# Design review: a minibinder against a Bacillaceae DUF2812 domain-containing protein

Target, a DUF2812 domain-containing protein from Bacillaceae (possibly one domain of it): MIERKKIRKWFWAWDDQKEEVWLQKMAQEGWILEDYRWFKYTFKAATPSKMVYRLDHQMGFPDRSYFDLFDMDGWHLVSSFGGWYYFCKEDDGTDKLEIFTDVQSRAAKYIRLSNYLLFVLAMYGLSLWPSVLMSSNGLPIWAEGSIAAPITILSIFGIYMLRRKAKKLKELVI

Starting binder: MLPSLKELIEITKQIIEMDERFLKKTEEDLAAGKGSPIINKIFIVLFNFQIVLNKTILDFFQSLEEDQQ

Predicted structure:
Amino acid sequence: MIERKKIRKWFWAWDDQKEEVWLQKMAQEGWILEDYRWFKYTFKAATPSKMVYRLDHQMGFPDRSYFDLFDMDGWHLVSSFGGWYYFCKEDDGTDKLEIFTDVQSRAAKYIRLSNYLLFVLAMYGLSLWPSVLMSSNGLPIWAEGSIAAPITILSIFGIYMLRRKAKKLKELVI
Amino acid sequence: MLPSLKELIEITKQIIEMDERFLKKTEEDLAAGKGSPIINKIFIVLFNFQIVLNKTILDFFQSLEEDQQ
Repeated sequence: MIERKKIRKWFWAWDDQKEEVWLQKMAQEGWILEDYRWFKYTFKAATPSKMVYRLDHQMGFPDRSYFDLFDMDGWHLVSSFGGWYYFCKEDDGTDKLEIFTDVQSRAAKYIRLSNYLLFVLAMYGLSLWPSVLMSSNGLPIWAEGSIAAPITILSIFGIYMLRRKAKKLKELVI
Repeated sequence: MLPSLKELIEITKQIIEMDERFLKKTEEDLAAGKGSPIINKIFIVLFNFQIVLNKTILDFFQSLEEDQQ
């Protein structure tokens, strides 16, 4: 019987490094990530191990070449959800992850994600207009507002924080 | 007054149903040659986008409801 543990834990998109460190800690305690969905992490009991995790976000469904790049570098896909891809490999203790390349890669990821959020927010705003124009017997405006307002606020906050962090990372390179 | 999780789930379902009705009507109008074909094609794209987003939101709320069970 394989023991499993489910933990609900919140990480912002710009806190992917904190999330990676936490997953590494769980692996050292004998809990290997099996699945992720909506801030719920499912772990499987296993021998304590030193694992390195890497999180990447891709819009849409990346092709085989994307996964081949990670596989060639020794990364294995553990779980994917919402465009987030969770890769792992065993830590050999010698790879410092090419610190400058890693910083540039993370900054590009944050910019990509912020642009995705901006696109989704813009499309969301545009997509409300047909409903408004066609709504003679539609839902009350407060009902749609109760869904749209928090999402808009979180998206604007997320765009700001992602771009701020990407800018800060780029300054470290220069 | 903040809505409960069950209220948010119901509201989101109703929004999806409304968007699906509007999408169907817009598709019928395009096929029948009613209105502007350009505007109808744009609305079809926007309604499909809204439906995908609201279904994603619904999935999130339902995931939270499972935790309360």

The site has a largely nonpolar stretch, including target Y124, P130, M134, L139 and I147, interspersed with polar S127, S131 and E144. A second patch combines target loop residue W38 with the basic strand residues R8, R37 and K40. Binder helix 1 meets the nonpolar stretch, while helix 2 spans both regions.

All structures here are computed, and the direction of each change in binding is a prediction that no measurement has confirmed. Each mutant is made from and compared with the incumbent, the best design so far.

## I15→M

The predicted effect of I15→M, in helix 1, is neutral. Isoleucine rests against target L139 and E144, and the longer, more flexible methionine keeps both while also reaching I147. The extra reach brings no evident benefit, so the starting design remains the incumbent.

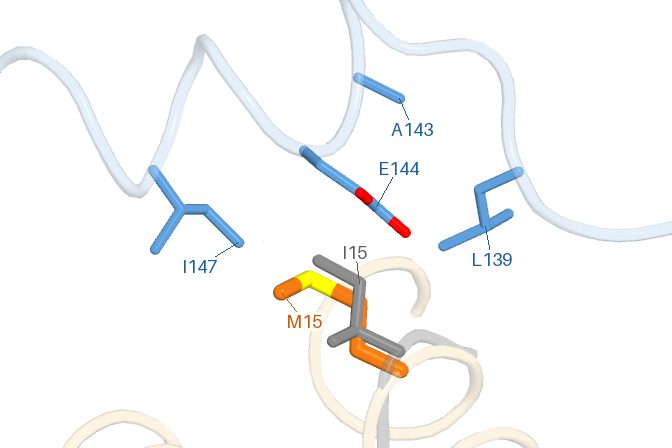
I15→M beside target L139, E144 and I147, with the old side chain gray, the new one orange and target residues blue. The close-ups each come from a single predicted structure, whose polar contacts are dashed; the description keeps to bonds found in a majority of the models.

## F49→V

In helix 2, F49→V leaves the score about level. The phenyl ring covers target V120, M123 and Y124. Valine keeps only M123 of these but adds S127, while binder Q50 gains target L128. The new contacts may offset the lost ones, and F49 stays.

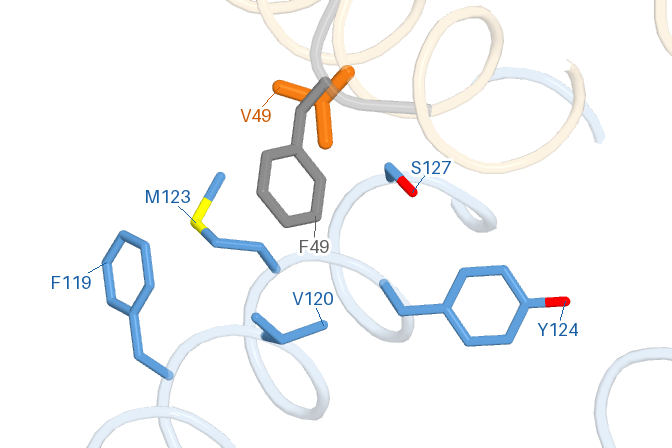
F49→V with target V120, M123, Y124 and S127.

## T12→L

The T12→L mutant ties with the incumbent. Both threonine and leucine only graze target I147 from helix 1, so the added nonpolar bulk seems to find little to cover. Binder I11 picks up target W142, but the replacement is not kept.

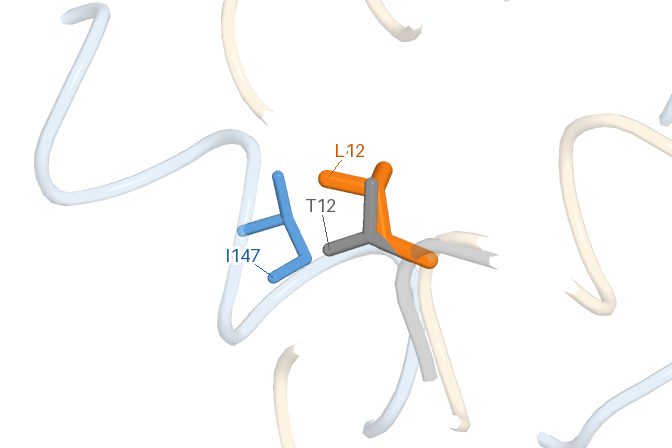
T12→L near target I147.

## F43→W

F43→W makes no appreciable difference to the score. Phenylalanine in this helix 2 position lies against target P130 and M134, whereas the larger indole retains only P130. Losing this one contact with M134 appears tolerable, and F43 remains.

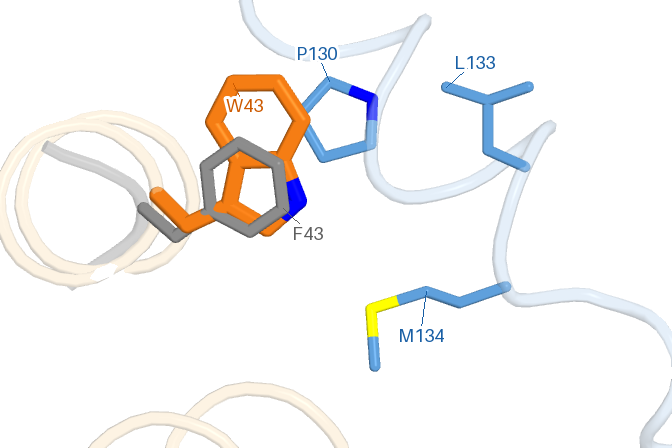
F43→W with target P130, L133 and M134.

## L64→W

For L64→W, late in helix 2, the predicted effect is neutral. Leucine scarcely reaches target R8, while tryptophan settles against it, as aromatic rings often do with arginine. Elsewhere, binder D19 comes close to target E144, and repulsion between the two acids might cancel any gain. The incumbent stands.

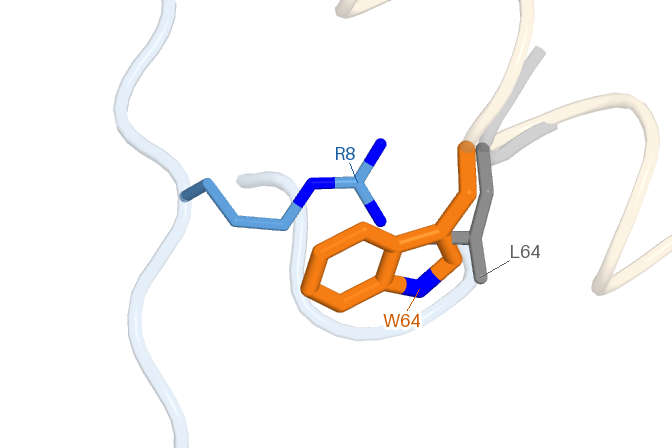
L64→W beside target R8.

## I11→V

I11→V is neither superior nor inferior by the score. From helix 1, isoleucine brushes target L139, A143 and I147, and the shorter valine brushes just the last two. Such light contact probably leaves little to lose. I11 is retained.

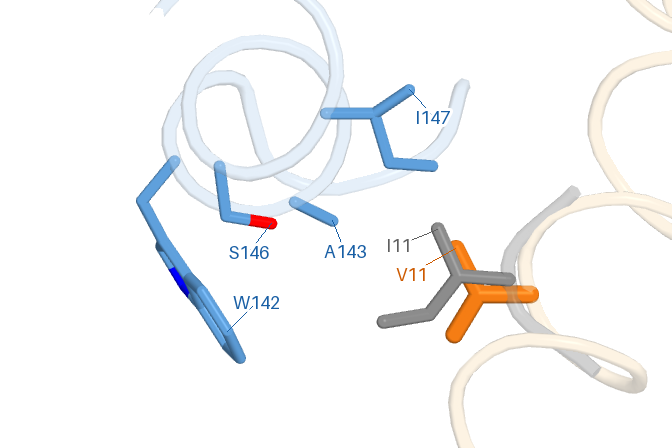
I11→V with target W142, A143, S146 and I147.

## N54→F

The N54→F mutant is superior by the score and becomes the incumbent. Asparagine at this helix 2 position has no lasting contact with the target, whereas phenylalanine reaches Y124 and E144. The ring plausibly fills unused space beside the tyrosine and buries nonpolar surface.

Other shifts may contribute. Binder Q50 gains hydrogen bonds to target S131 and E144, and binder I11 settles onto target I147, although binder F43 loses target M134.

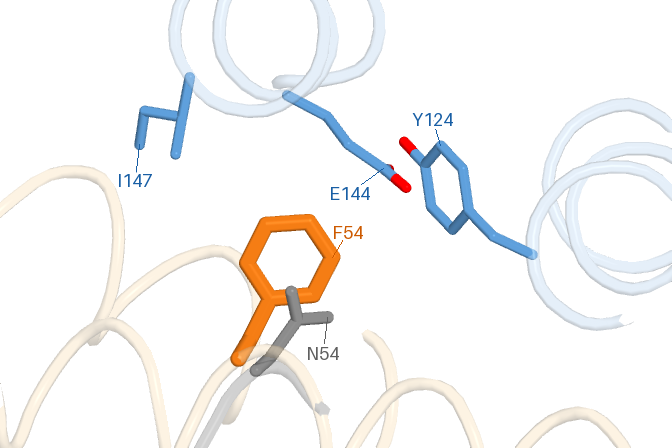
N54→F with target Y124, E144 and I147.

## F22→N

F22→N, in helix 1, has a positive predicted effect and is carried forward. Phenylalanine contacts target M134 and S135, while the smaller, polar asparagine keeps only M134. Meanwhile, binder F43 regains its contact with that methionine. One reading is that the ring at 22 crowds this corner, so removing it lets neighboring groups fit better.

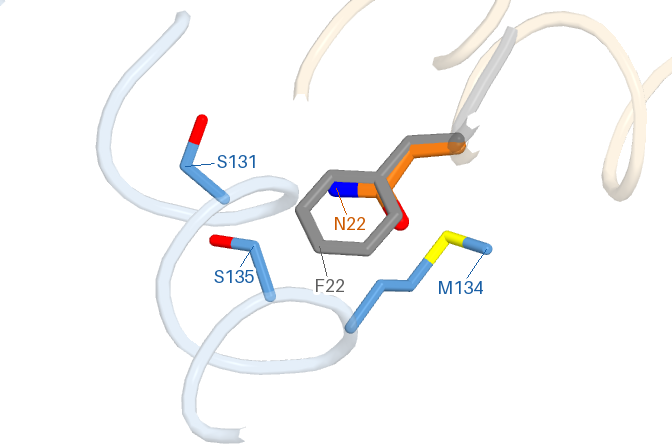
F22→N with target S131, M134 and S135.

## Q50→R + Q62→E + S63→H

Together, the helix 2 replacements Q50→R + Q62→E + S63→H are superior by the score, and all three enter the incumbent. Q50 hydrogen-bonds to target S127 and S131. Arginine keeps the S127 bond, lies along S131 and forms a salt bridge with target E144, pairing its positive charge with an acid in otherwise uncharged surroundings.

Binder position 62 has no stable target partner before or after. At 63, histidine hydrogen-bonds to target R8 and contacts W38, as serine does, and adds K40, though a backbone hydrogen bond to R8 is lost. Binder F43 also gains target W129 and L133. The salt bridge is an attractive explanation, but this mutant cannot apportion the credit.

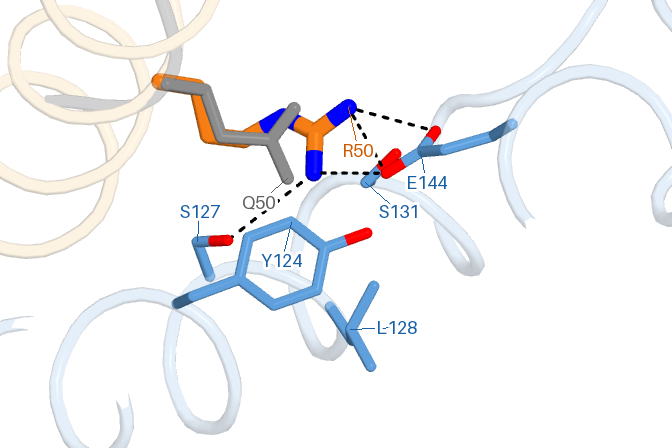
Q50→R with target Y124, S127, S131 and E144.

## E62→Q

Restoring glutamine through E62→Q has a neutral predicted effect. Neither the acid nor the amide engages the target consistently, which suggests that the preceding gain comes from position 50, position 63 or both. The incumbent keeps E62.

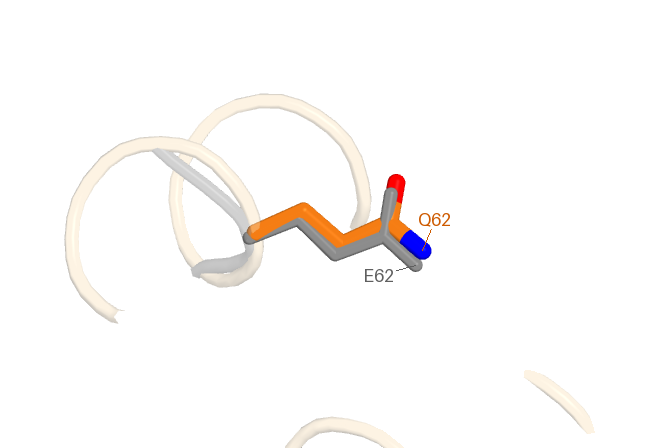
E62→Q, with no target residue close enough to be drawn.

## I11→L

I11→L scores on a par with the incumbent. Isoleucine now sits against target A143 and I147, and leucine, with the same volume branched differently, adds L139. This nonpolar surface seems to accept either shape, and I11 stays.

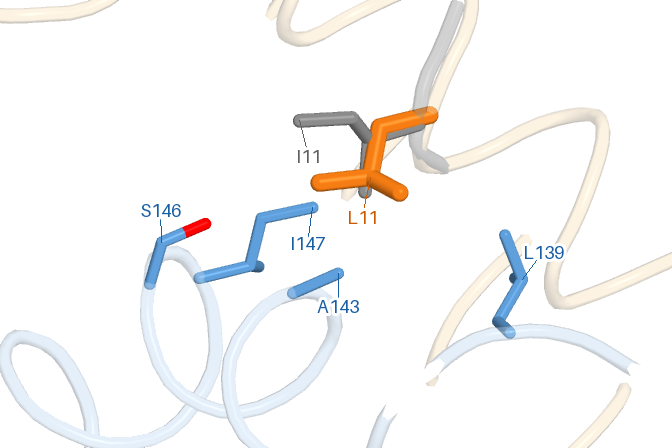
I11→L with target L139, A143 and I147.

## R50→S

The R50→S mutant is inferior by the score and is set aside. Serine only skims target S127, giving up arginine's hydrogen bond there, its contact with S131 and its salt bridge with E144. Binder F43 also loses target W129 and L133. This supports a need for reach, and perhaps charge, at position 50, though it does not directly compare arginine with the original glutamine.

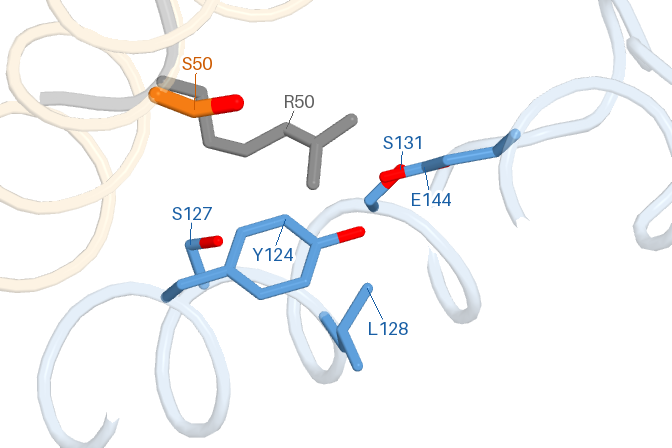
R50→S with target S127, S131 and E144.

## A32→S

With A32→S, the score is essentially unchanged. This helix 1 position makes no persistent target contact as alanine or serine, so the new hydroxyl presumably has nothing to offer the interface. Alanine is retained.

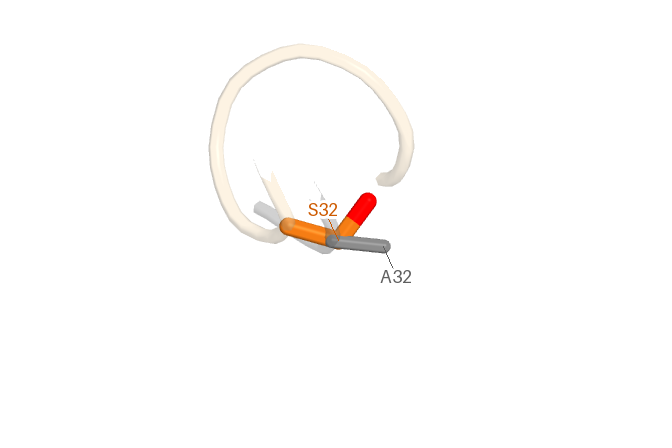
A32→S, with no target residue near enough to be shown.

## I11→W

The predicted effect of I11→W is neutral. Tryptophan keeps isoleucine's contact with target A143 and trades I147 for L139 and W142. Taken with valine and leucine, this suggests that position 11 tolerates nonpolar side chains of very different sizes. The incumbent is unchanged.

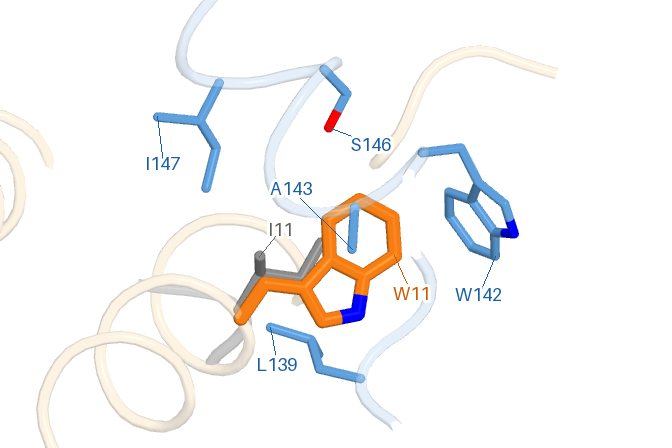
I11→W with target L139, W142, A143 and I147.

## R50→Q + F54→N + H63→S

R50→Q + F54→N + H63→S restores three starting residues, and the predicted effect is strongly negative. Glutamine keeps the hydrogen bond to target S127 but loses S131 and the E144 salt bridge. Asparagine gives up target Y124 and E144, and serine holds target W38 without R8 or K40.

Elsewhere, binder I11 loses target I147, and binder F43 loses target W129 and L133. Binder M18 gains target L139, while binder D19 approaches the like-charged target E144. The large drop fits the earlier results at 50 and 54, but the share of each replacement is unresolved. The incumbent stands.

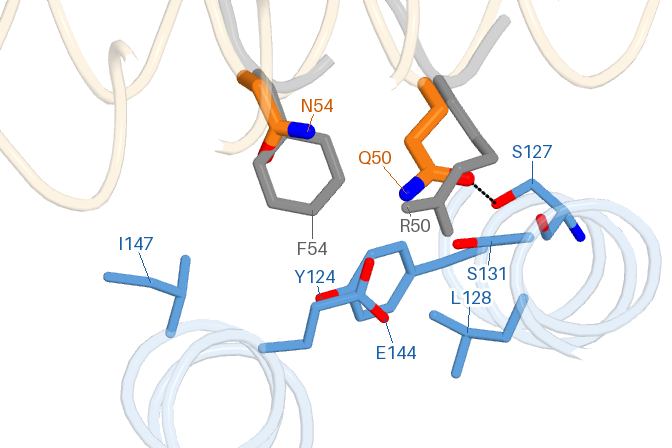
R50→Q and F54→N with target Y124, S127, S131, E144 and I147.

## The resulting design

The best design carries F22→N + Q50→R + N54→F + Q62→E + S63→H. It is far superior to the start by the score, and its interface is predicted with confidence.

Final binder: MLPSLKELIEITKQIIEMDERNLKKTEEDLAAGKGSPIINKIFIVLFNFRIVLFKTILDFFEHLEEDQQ

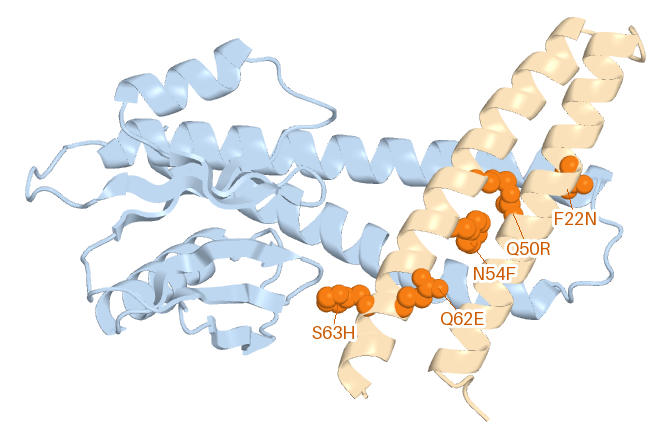
The final complex, with the target pale blue, the binder pale orange and the side chains that differ from the start as orange spheres.

## What this target wants from a binder

The predictions favor an interface centered on helix 2, with an aromatic ring at binder 54 against target Y124 and a long, basic side chain at binder 50 spanning target S127, S131 and E144. On helix 1, they prefer asparagine to phenylalanine at 22, beside target M134.

Around this center, binder F43, L46 and F47 cover target P130, while binder I11, I57 and F61 meet target I147. At the basic patch, binder D59 and D67 supply modelled salt bridges, and binder T56, F60 and H63 lie against target W38. Most of these supporting residues go unvaried, and H63 is never tested alone, so their roles rest mainly on the predicted structure.

The replacements tried at binder 11, 12, 15, 32, 43, 49, 62 and 64 change little, even when they add contacts. For predicted binding, the changes to avoid are shortening 50 to serine and returning 54 to asparagine or 22 to phenylalanine.